# Substitutions in a minibinder against a bacterial cytoskeletal protein

The target is a polymer-forming cytoskeletal protein from bacteria. Its site is a stretch of strands and connecting loops with exposed backbone, hydrophobic side chains and lysines.

Target sequence: MARERDAQQIGEIKAFLGEGTEFKGVLSFQGTVRIDGRLEGEVVGDELLIVGEGGILRANVDVGSLISNGKIEGTIRAKKRIELLASSRVIGKISTPCLVVMEGAALNGTCDMGAMDEVSAPPPGGDSAAER

Starting minibinder, 66 residues: GGIYEVELEVRFDDDDPVYMILEEEAKDEDEARKKAEAFVKKIFKDFKAKEIIYRFNGEEYIYKPQ

Backbone model:
């Protein structure tokens, strides 16, 4: 079931940045894009980014969902879901309401999964009394 | 020398475009233009694009081999 659902989420892949392609800059898309090459910079999409085993990203990523088997260093924001498959390696910061980490994947960094909209900052002055 | 920007609009028959802003390091404008043209040809093939509109140094070009 999970494998079938992942295939259905992949659906139609509009574009394919293949192995051997190196791109520095900004990639902006709608729909589904797959990256198996090297990208440095920014990736912005409204739906699905797929990073294959050959994919190497040193980037800020802002997408609807991410499915990864590749290497990503940077900041990843996914509005709906991040799936880190068995070969995935992530270094940096992840922000998403839903994170799936398969056996074998590695995440070295932080994950913020909460729209904790009602959490207020601590009152100022909590530590000022210690300097007397 | 320097860093040159190339804006690409990668168009498809039945789908929304993909937009790219490419940063090319080059000695001069001639080298940057050649790198941009090579990248555009590669993206056209890899993305199976209908055509690519790209902008370099304020000039707009269309890549659509027939």
């Amino acid at each position: 079931m999970a494998r079938e659902r992942d295939a259905q989420q992949i659906g139609e892949i509009k574009a394919f940045l293949g192995e051997g392609t190196e791109f520095k800059g900004v990639l902006s898309f709608q729909g589904t894009v797959r990256i198996d090459g090297r990208l440095e910079g920014e990736v912005v999409g409204d739906e699905l980014l797929i990073v294959g085993e050959g994919g190497i990203l040193r980037a800020n990523v802002d997408v609807g969902s991410l499915i990864s088997n590749g290497k990503i260093e940077g900041t990843i924001r996914a509005k709906k879901r991040i799936e880190l498959l068995a070969s995935s390696r992530v270094i940096g910061k992840i922000s998403t309401p839903c994170l799936v980490v398969m056996e074998g994947a590695a995440l070295n960094g932080t994950c913020d999964m909460g729209a904790m909209d009602e959490v207020s900052a601590p009152p100022p002055g909590g530590d000022s009394a210690a300097e007397r | 020398g320097g860093i040159y920007e190339v804006e690409l609009e990668v168009r498809f028959d039945d789908d929304d475009p993909v937009y790219m802003i490419l940063e090319e390091e080059a000695k001069d404008e001639d080298e940057a233009r050649k790198k941009a043209e090579a990248f555009v040809k590669k993206i056209f093939k890899d993305f199976k694009a209908k055509e690519i509109i790209y902008r370099f140094n304020g000039e707009e070009y269309i890549y659509k081999p027939q």

All structures and effects on binding here are computational predictions, not measurements.

The binder's second strand pairs with the target's backbone at Lys24, Val26 and Ser28. The loop before that strand meets target Lys14, and the binder's first helix lies against the target from Ala15 to Phe23. Each step makes substitutions in the baseline, the best binder so far.

## The paired strand and its flanks

Step 1. Computationally, the binder carrying Leu22His and Ile43Ser binds far less well than the baseline. Leu22 rests against target Phe23 and Ile43 grazes target Leu17, but the variant has no reliable pose from which to read new contacts. Replacing hydrophobic side chains with polar ones may weaken the interface or the binder's own core.

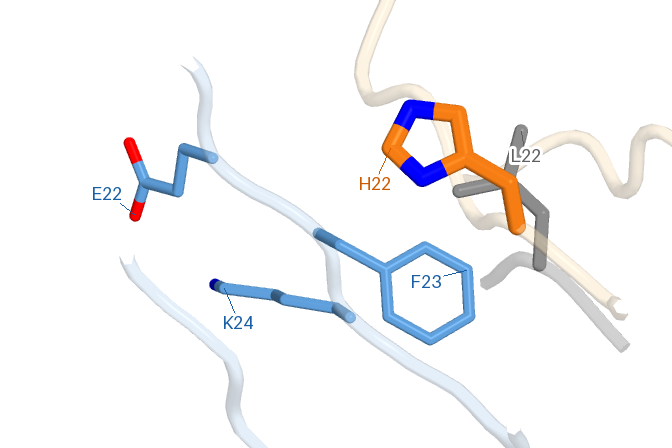
Leu22His near target Glu22, Phe23 and Lys24, with the old side chain gray, the new one orange and target residues blue. Each close-up shows one of several predicted models, with close polar atoms joined by dashes; some don't hold up in repeat predictions, and the text doesn't count them.

Step 2. Relative to the baseline, Phe12Leu with Glu23Asp is predicted to bind worse. In the loop, Leu12 loses the phenylalanine's contact with target Lys14. On the strand, the shorter Asp23 keeps its backbone hydrogen bond to target Lys24 but stops packing against it. Reduced coverage of either lysine could be the cost.

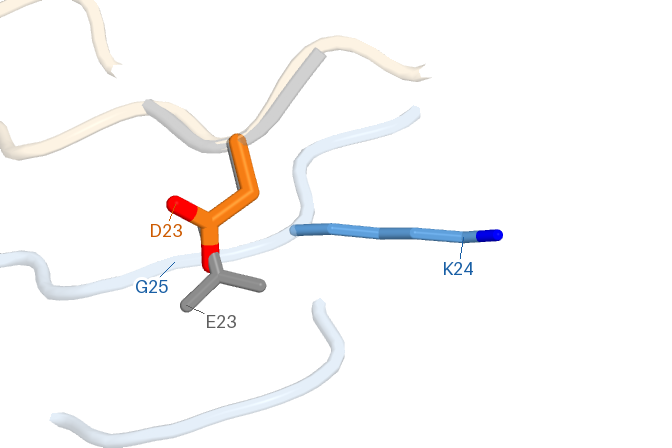
Glu23Asp beside target Lys24 and Gly25.

Step 3. Following Asp15Asn and Phe39Met, the modelled complex shows severely impaired binding. Neutral Asn15 still touches target Lys14 but gives up the salt bridge. On the helix, Met39 leaves target Phe23 and only brushes target Glu22, so an aromatic pairing disappears along with the charge pair.

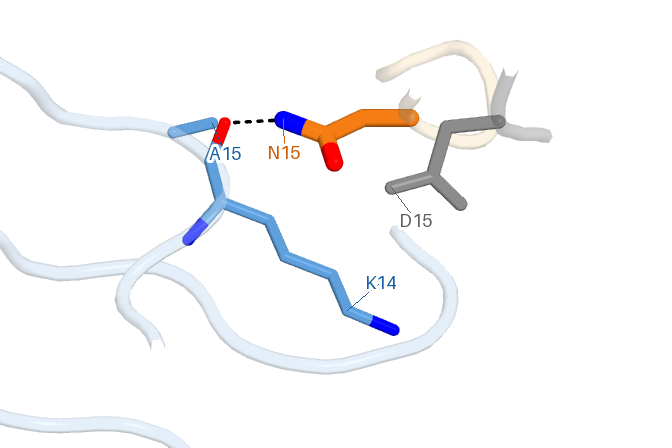
Asp15Asn with target Lys14 and Ala15.

Step 4. With Ile21Phe and Glu23Tyr, predicted binding goes down sharply. Both strand positions keep their backbone hydrogen bonds. However, Phe21 loses the isoleucine's packing on target Val26, and Tyr23 lies against target Gly25 instead of Lys24. Backbone pairing alone appears insufficient.

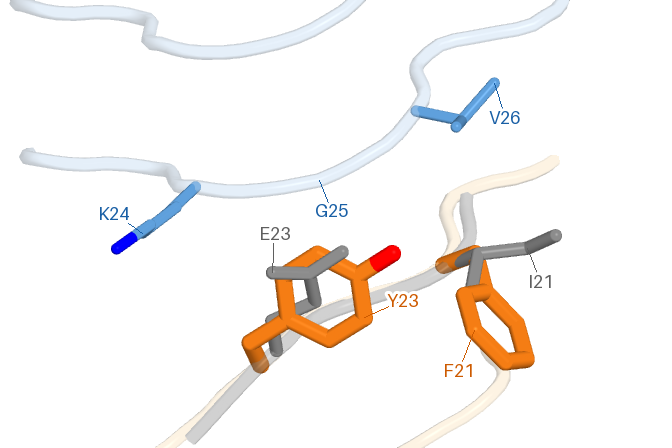
Ile21Phe and Glu23Tyr opposite target Lys24, Gly25 and Val26.

Step 5. After Ile21Met and Leu22Glu, the computed affinity is much lower. Met21 still meets target Val26 and Glu22 still meets target Phe23, while binder Glu23 stops packing on target Lys24. With so much retained, the likely trouble is a charge against an aromatic face, or the loss of a strand-favoring isoleucine.

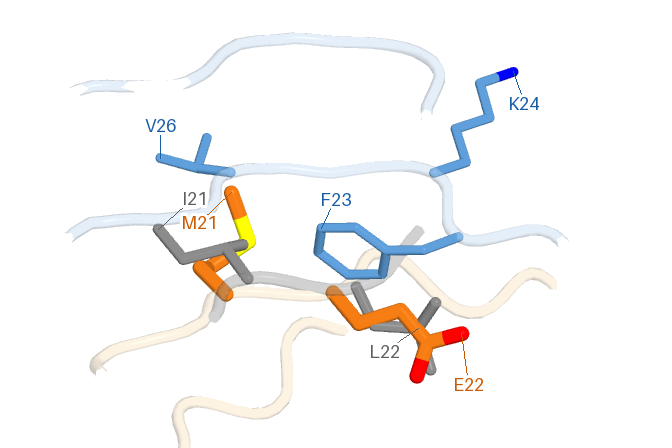
Ile21Met and Leu22Glu alongside target Phe23, Lys24 and Val26.

## The helix and the strand's near end

Step 6. The binder carrying Glu23Lys and Asp46Phe compares very unfavorably with the baseline in predicted binding. Lys23 brings a positive charge near target Lys24 and packs on Gly25 instead. Phe46 trades the aspartate's hydrogen bond to target Thr21 for packing on Phe16 and Gly18, while binder Phe47 loses target Phe16. The new ring may simply displace its neighbor.

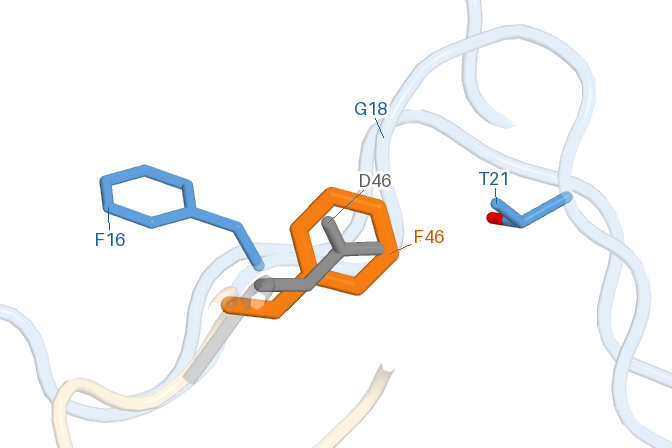
Asp46Phe among target Phe16, Gly18 and Thr21.

Step 7. Val18Ile with Asp46Glu is predicted to bind better than the baseline. Ile18 keeps the valine's contacts with target Lys14 and Phe29, with slightly more hydrophobic bulk. The longer Glu46 retains the hydrogen bond to target Thr21 and also reaches the backbone of Gly18. Either could supply the gain, and both enter the baseline.

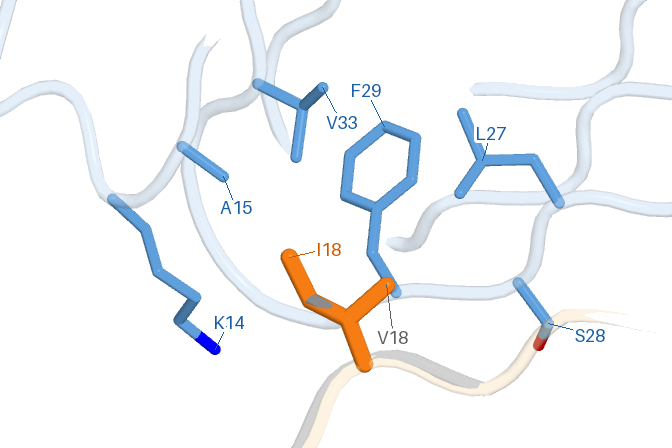
Val18Ile surrounded by target Lys14, Ala15, Leu27, Ser28, Phe29 and Val33.

## The loop and the adjoining strand

Step 8. Following Pro17Gln and Ile21Phe, predicted binding is greatly impaired. Where the proline skims target Lys14, Gln17 hydrogen-bonds through its backbone to target Gln30, and binder Asp14 and Asp16 take over the Lys14 salt bridge from Asp15. Phe21 again fails to pack on target Val26, and binder Glu23 loses both bonding and packing with target Lys24. The strand's far end seems to loosen despite the new loop bonds.

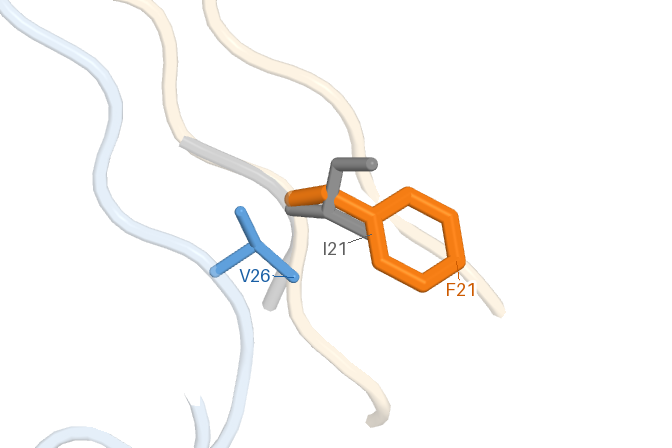
Ile21Phe facing target Val26.

Step 9. With Asp15Gly and Tyr19Ile, computed binding stays about level, and the baseline stands. Gly15 has no salt bridge and hardly meets target Lys14, while Ile19 preserves the tyrosine's backbone bond to target Ser28. The Asp15 salt bridge thus looks dispensable, which shifts suspicion in step 3 toward Phe39Met.

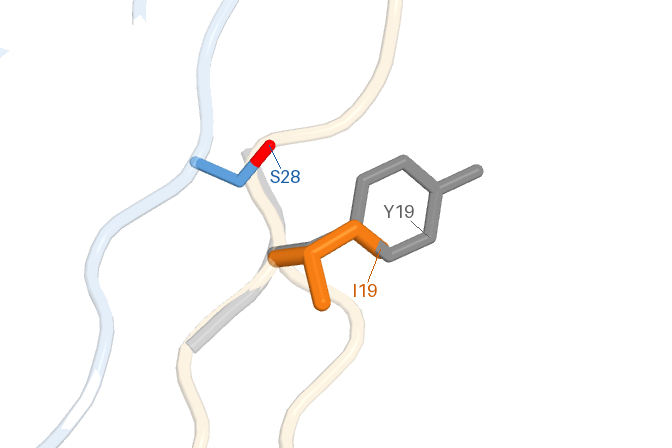
Tyr19Ile next to target Ser28.

Step 10. After Asp15Ser and Leu22Ala, the expected affinity is far lower. Ser15 loses target Lys14 and finds no stable partner. Ala22 still touches target Phe23, but with only a methyl group, and binder Glu23 no longer packs on target Lys24. Since position 15 tolerates glycine, the shortened leucine is the likelier cause.

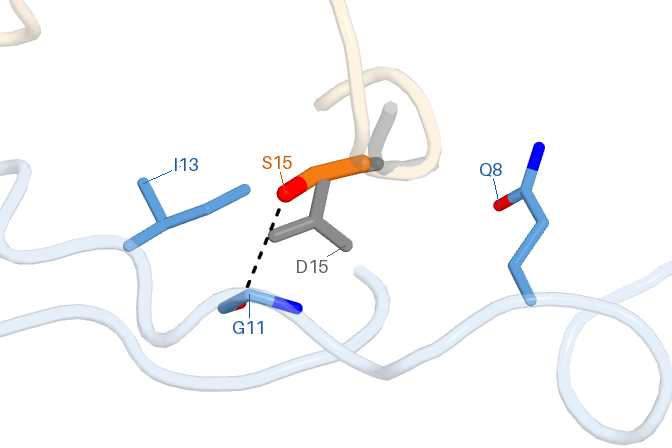
Asp15Ser, with the old binder overlaid on the new pose, and target Gln8, Gly11 and Ile13.

Step 11. Computationally, the binder carrying Asp16Asn and Arg33Leu compares favorably with the baseline. Asn16 keeps its backbone bond to target Lys14 and packs on that lysine instead of target Gln30. The salt bridge passes from binder Asp15 to Asp14, and binder Glu23 adds contact with target Gly25. Helix position 33 has no lasting target contact with either residue, so any contribution is presumably indirect. Both substitutions are carried forward.

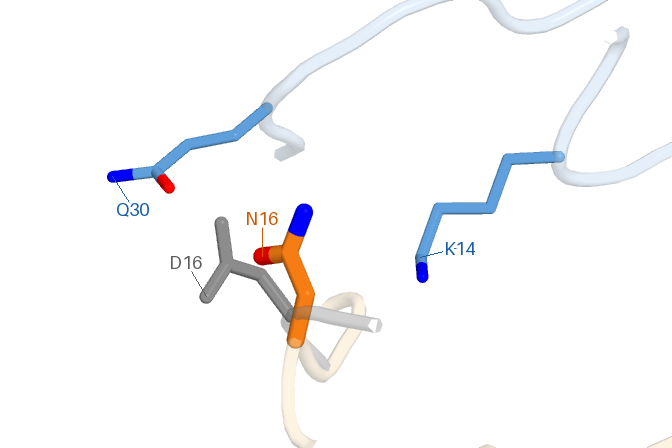
Asp16Asn with target Lys14 and Gln30.

## The hydrophobic face and its polar rim

Step 12. Relative to the baseline, Tyr19Leu with Met20Trp is expected to bind far worse. Tyr19 pairs with target Ser28 and Met20 lies against target Phe23 and Leu27, but the variant cannot be placed with confidence. Because position 19 accepts isoleucine, a plausible explanation is that rigid tryptophan overfills a space suited to flexible methionine.

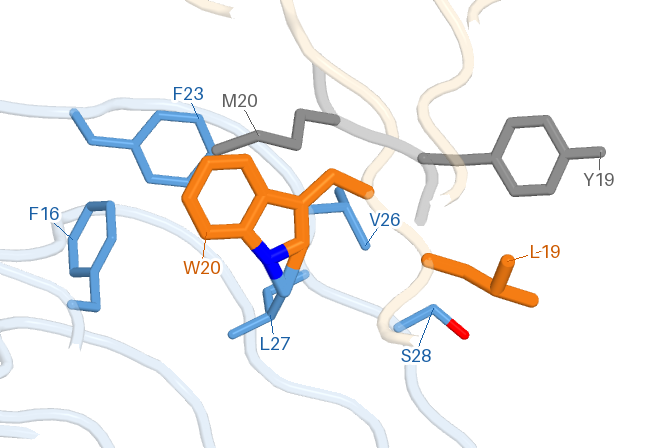
Met20Trp and Tyr19Leu near target Phe16, Phe23, Val26, Leu27 and Ser28.

Step 13. Following Phe12Met and Phe39His, the complex shows weaker predicted binding. Met12 keeps the contact with target Lys14, though binder Asn16 stops packing there. His39, like the earlier methionine, loses target Phe23 and only grazes Glu22. A smaller, polar ring seems a poor stand-in for phenylalanine.

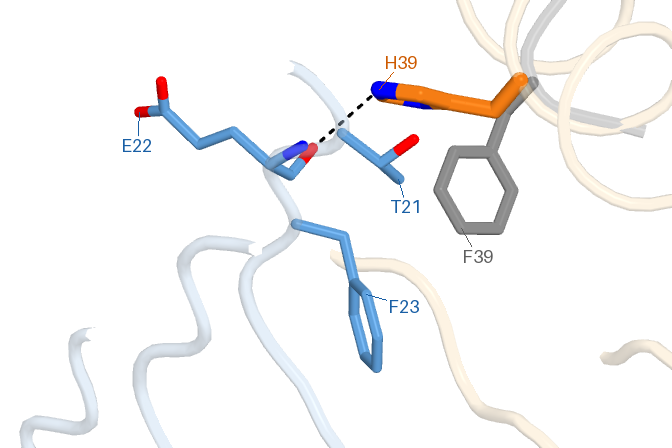
Phe39His by target Thr21, Glu22 and Phe23.

Step 14. With Leu22Val and Glu46Leu, modelled binding drops steeply. The shorter Val22 still touches target Phe23. Leu46 keeps the glutamate's packing on target Thr21 but cannot make its hydrogen bonds to Thr21 and the Gly18 backbone. As in step 6, this rim appears to want a hydrogen-bond acceptor, although the valine may share the blame.

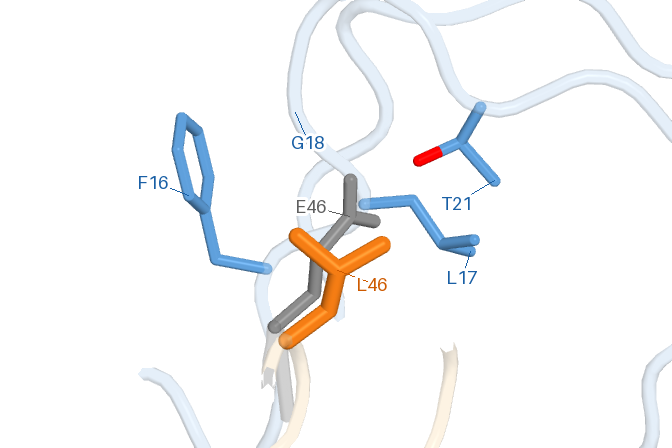
Glu46Leu against target Phe16, Leu17, Gly18 and Thr21.

## The loop and the helix's far end

Step 15. After Asn16Glu and Ile43Val, the predicted affinity is lower. Glu16 keeps the backbone bond to target Lys14 but packs on target Gln30 instead, and the salt bridge returns from binder Asp14 to Asp15. This resembles the loop before step 11 and may undo that gain. Val43 also loses the isoleucine's light touch on target Leu17 and Thr21.

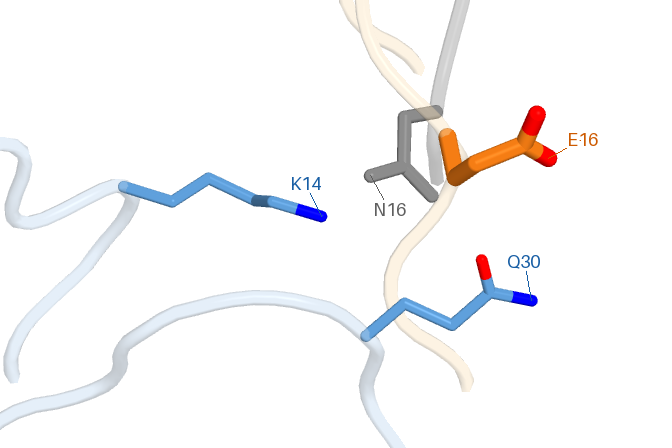
Asn16Glu with target Lys14 and Gln30.

Step 16. The binder carrying Ile21Val and Phe47Asn is computed to bind comparably to the baseline and does not replace it. Val21, beta-branched like isoleucine, keeps both the backbone bond and the packing with target Val26. Asn47 retains target Phe16 but loses Ala15 and Leu17. Binder Val10 and Ile18 now also reach target Phe16, which may compensate.

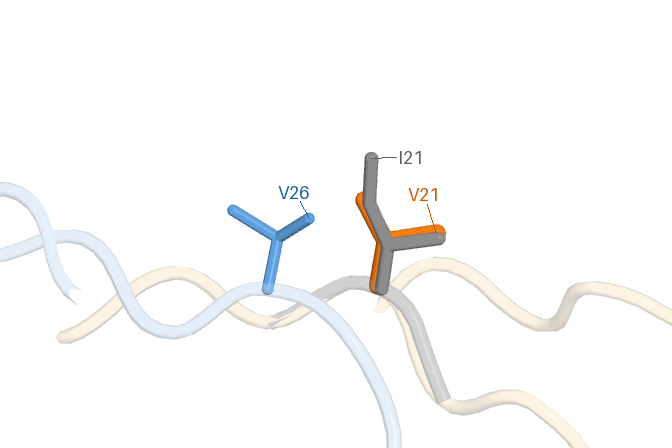
Ile21Val facing target Val26.

Step 17. Relative to the baseline, Asn16Leu with Phe47His is predicted to bind worse. Leu16 loses its bond and packing with target Lys14 and turns to target Gln30. His47 still packs on target Phe16 and Leu17 and adds hydrogen bonds to the backbone of Ala15 and Leu17. Given that position 47 tolerates asparagine, the loop substitution is the more likely liability.

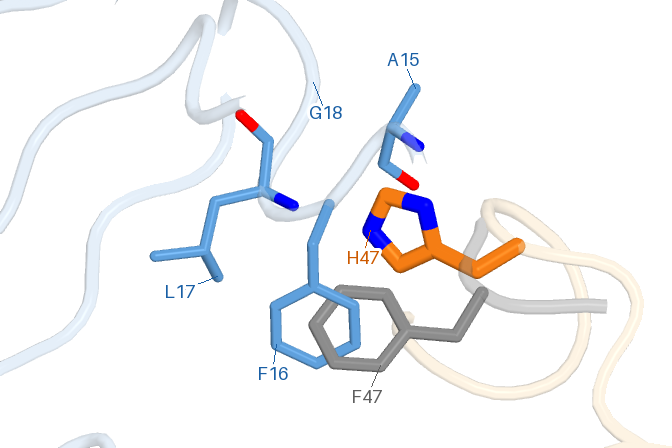
Phe47His beside target Ala15, Phe16, Leu17 and Gly18.

## The interface as a whole

The best design comes from step 11 and carries Asp16Asn, Val18Ile, Arg33Leu and Asp46Glu. It is predicted to bind far better than the starting binder, with a confidently modelled interface.

Final sequence: GGIYEVELEVRFDDDNPIYMILEEEAKDEDEALKKAEAFVKKIFKEFKAKEIIYRFNGEEYIYKPQ

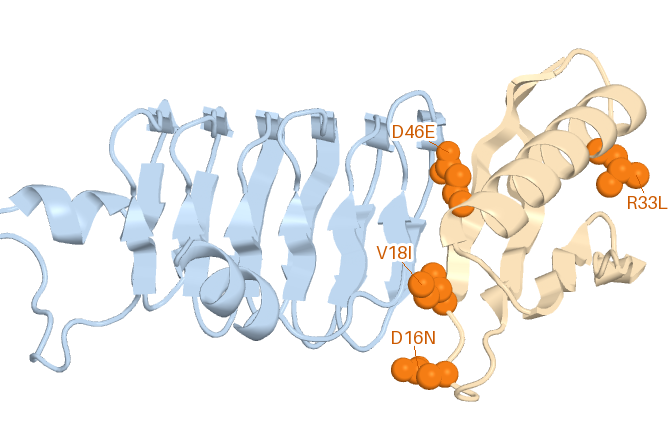
The final complex, with the target pale blue, the binder pale orange and side chains that differ from the start as orange spheres.

Because substitutions come in pairs, each positional preference is an inference. The predictions favor a strand whose positions 19, 21 and 23 pair with target Ser28, Val26 and Lys24, with isoleucine or valine at 21 and glutamate at 23. Around target Phe23, they favor binder Met20, Leu22 and Phe39, with Ile43 nearby.

At the rim, they favor glutamate at 46, long enough to bond with target Thr21 and Gly18. Target Lys14 is best met by binder Phe12, Asn16 and Ile18, with a loop aspartate close by. Binder position 15 and the side chains at 19 and 47 allow some variation.

The predictions argue against aromatic bulk at binder positions 20, 21 and 23, a shortened or positive side chain at 23, smaller or polar replacements at 22 and 39, and hydrophobic residues at 16 and 46.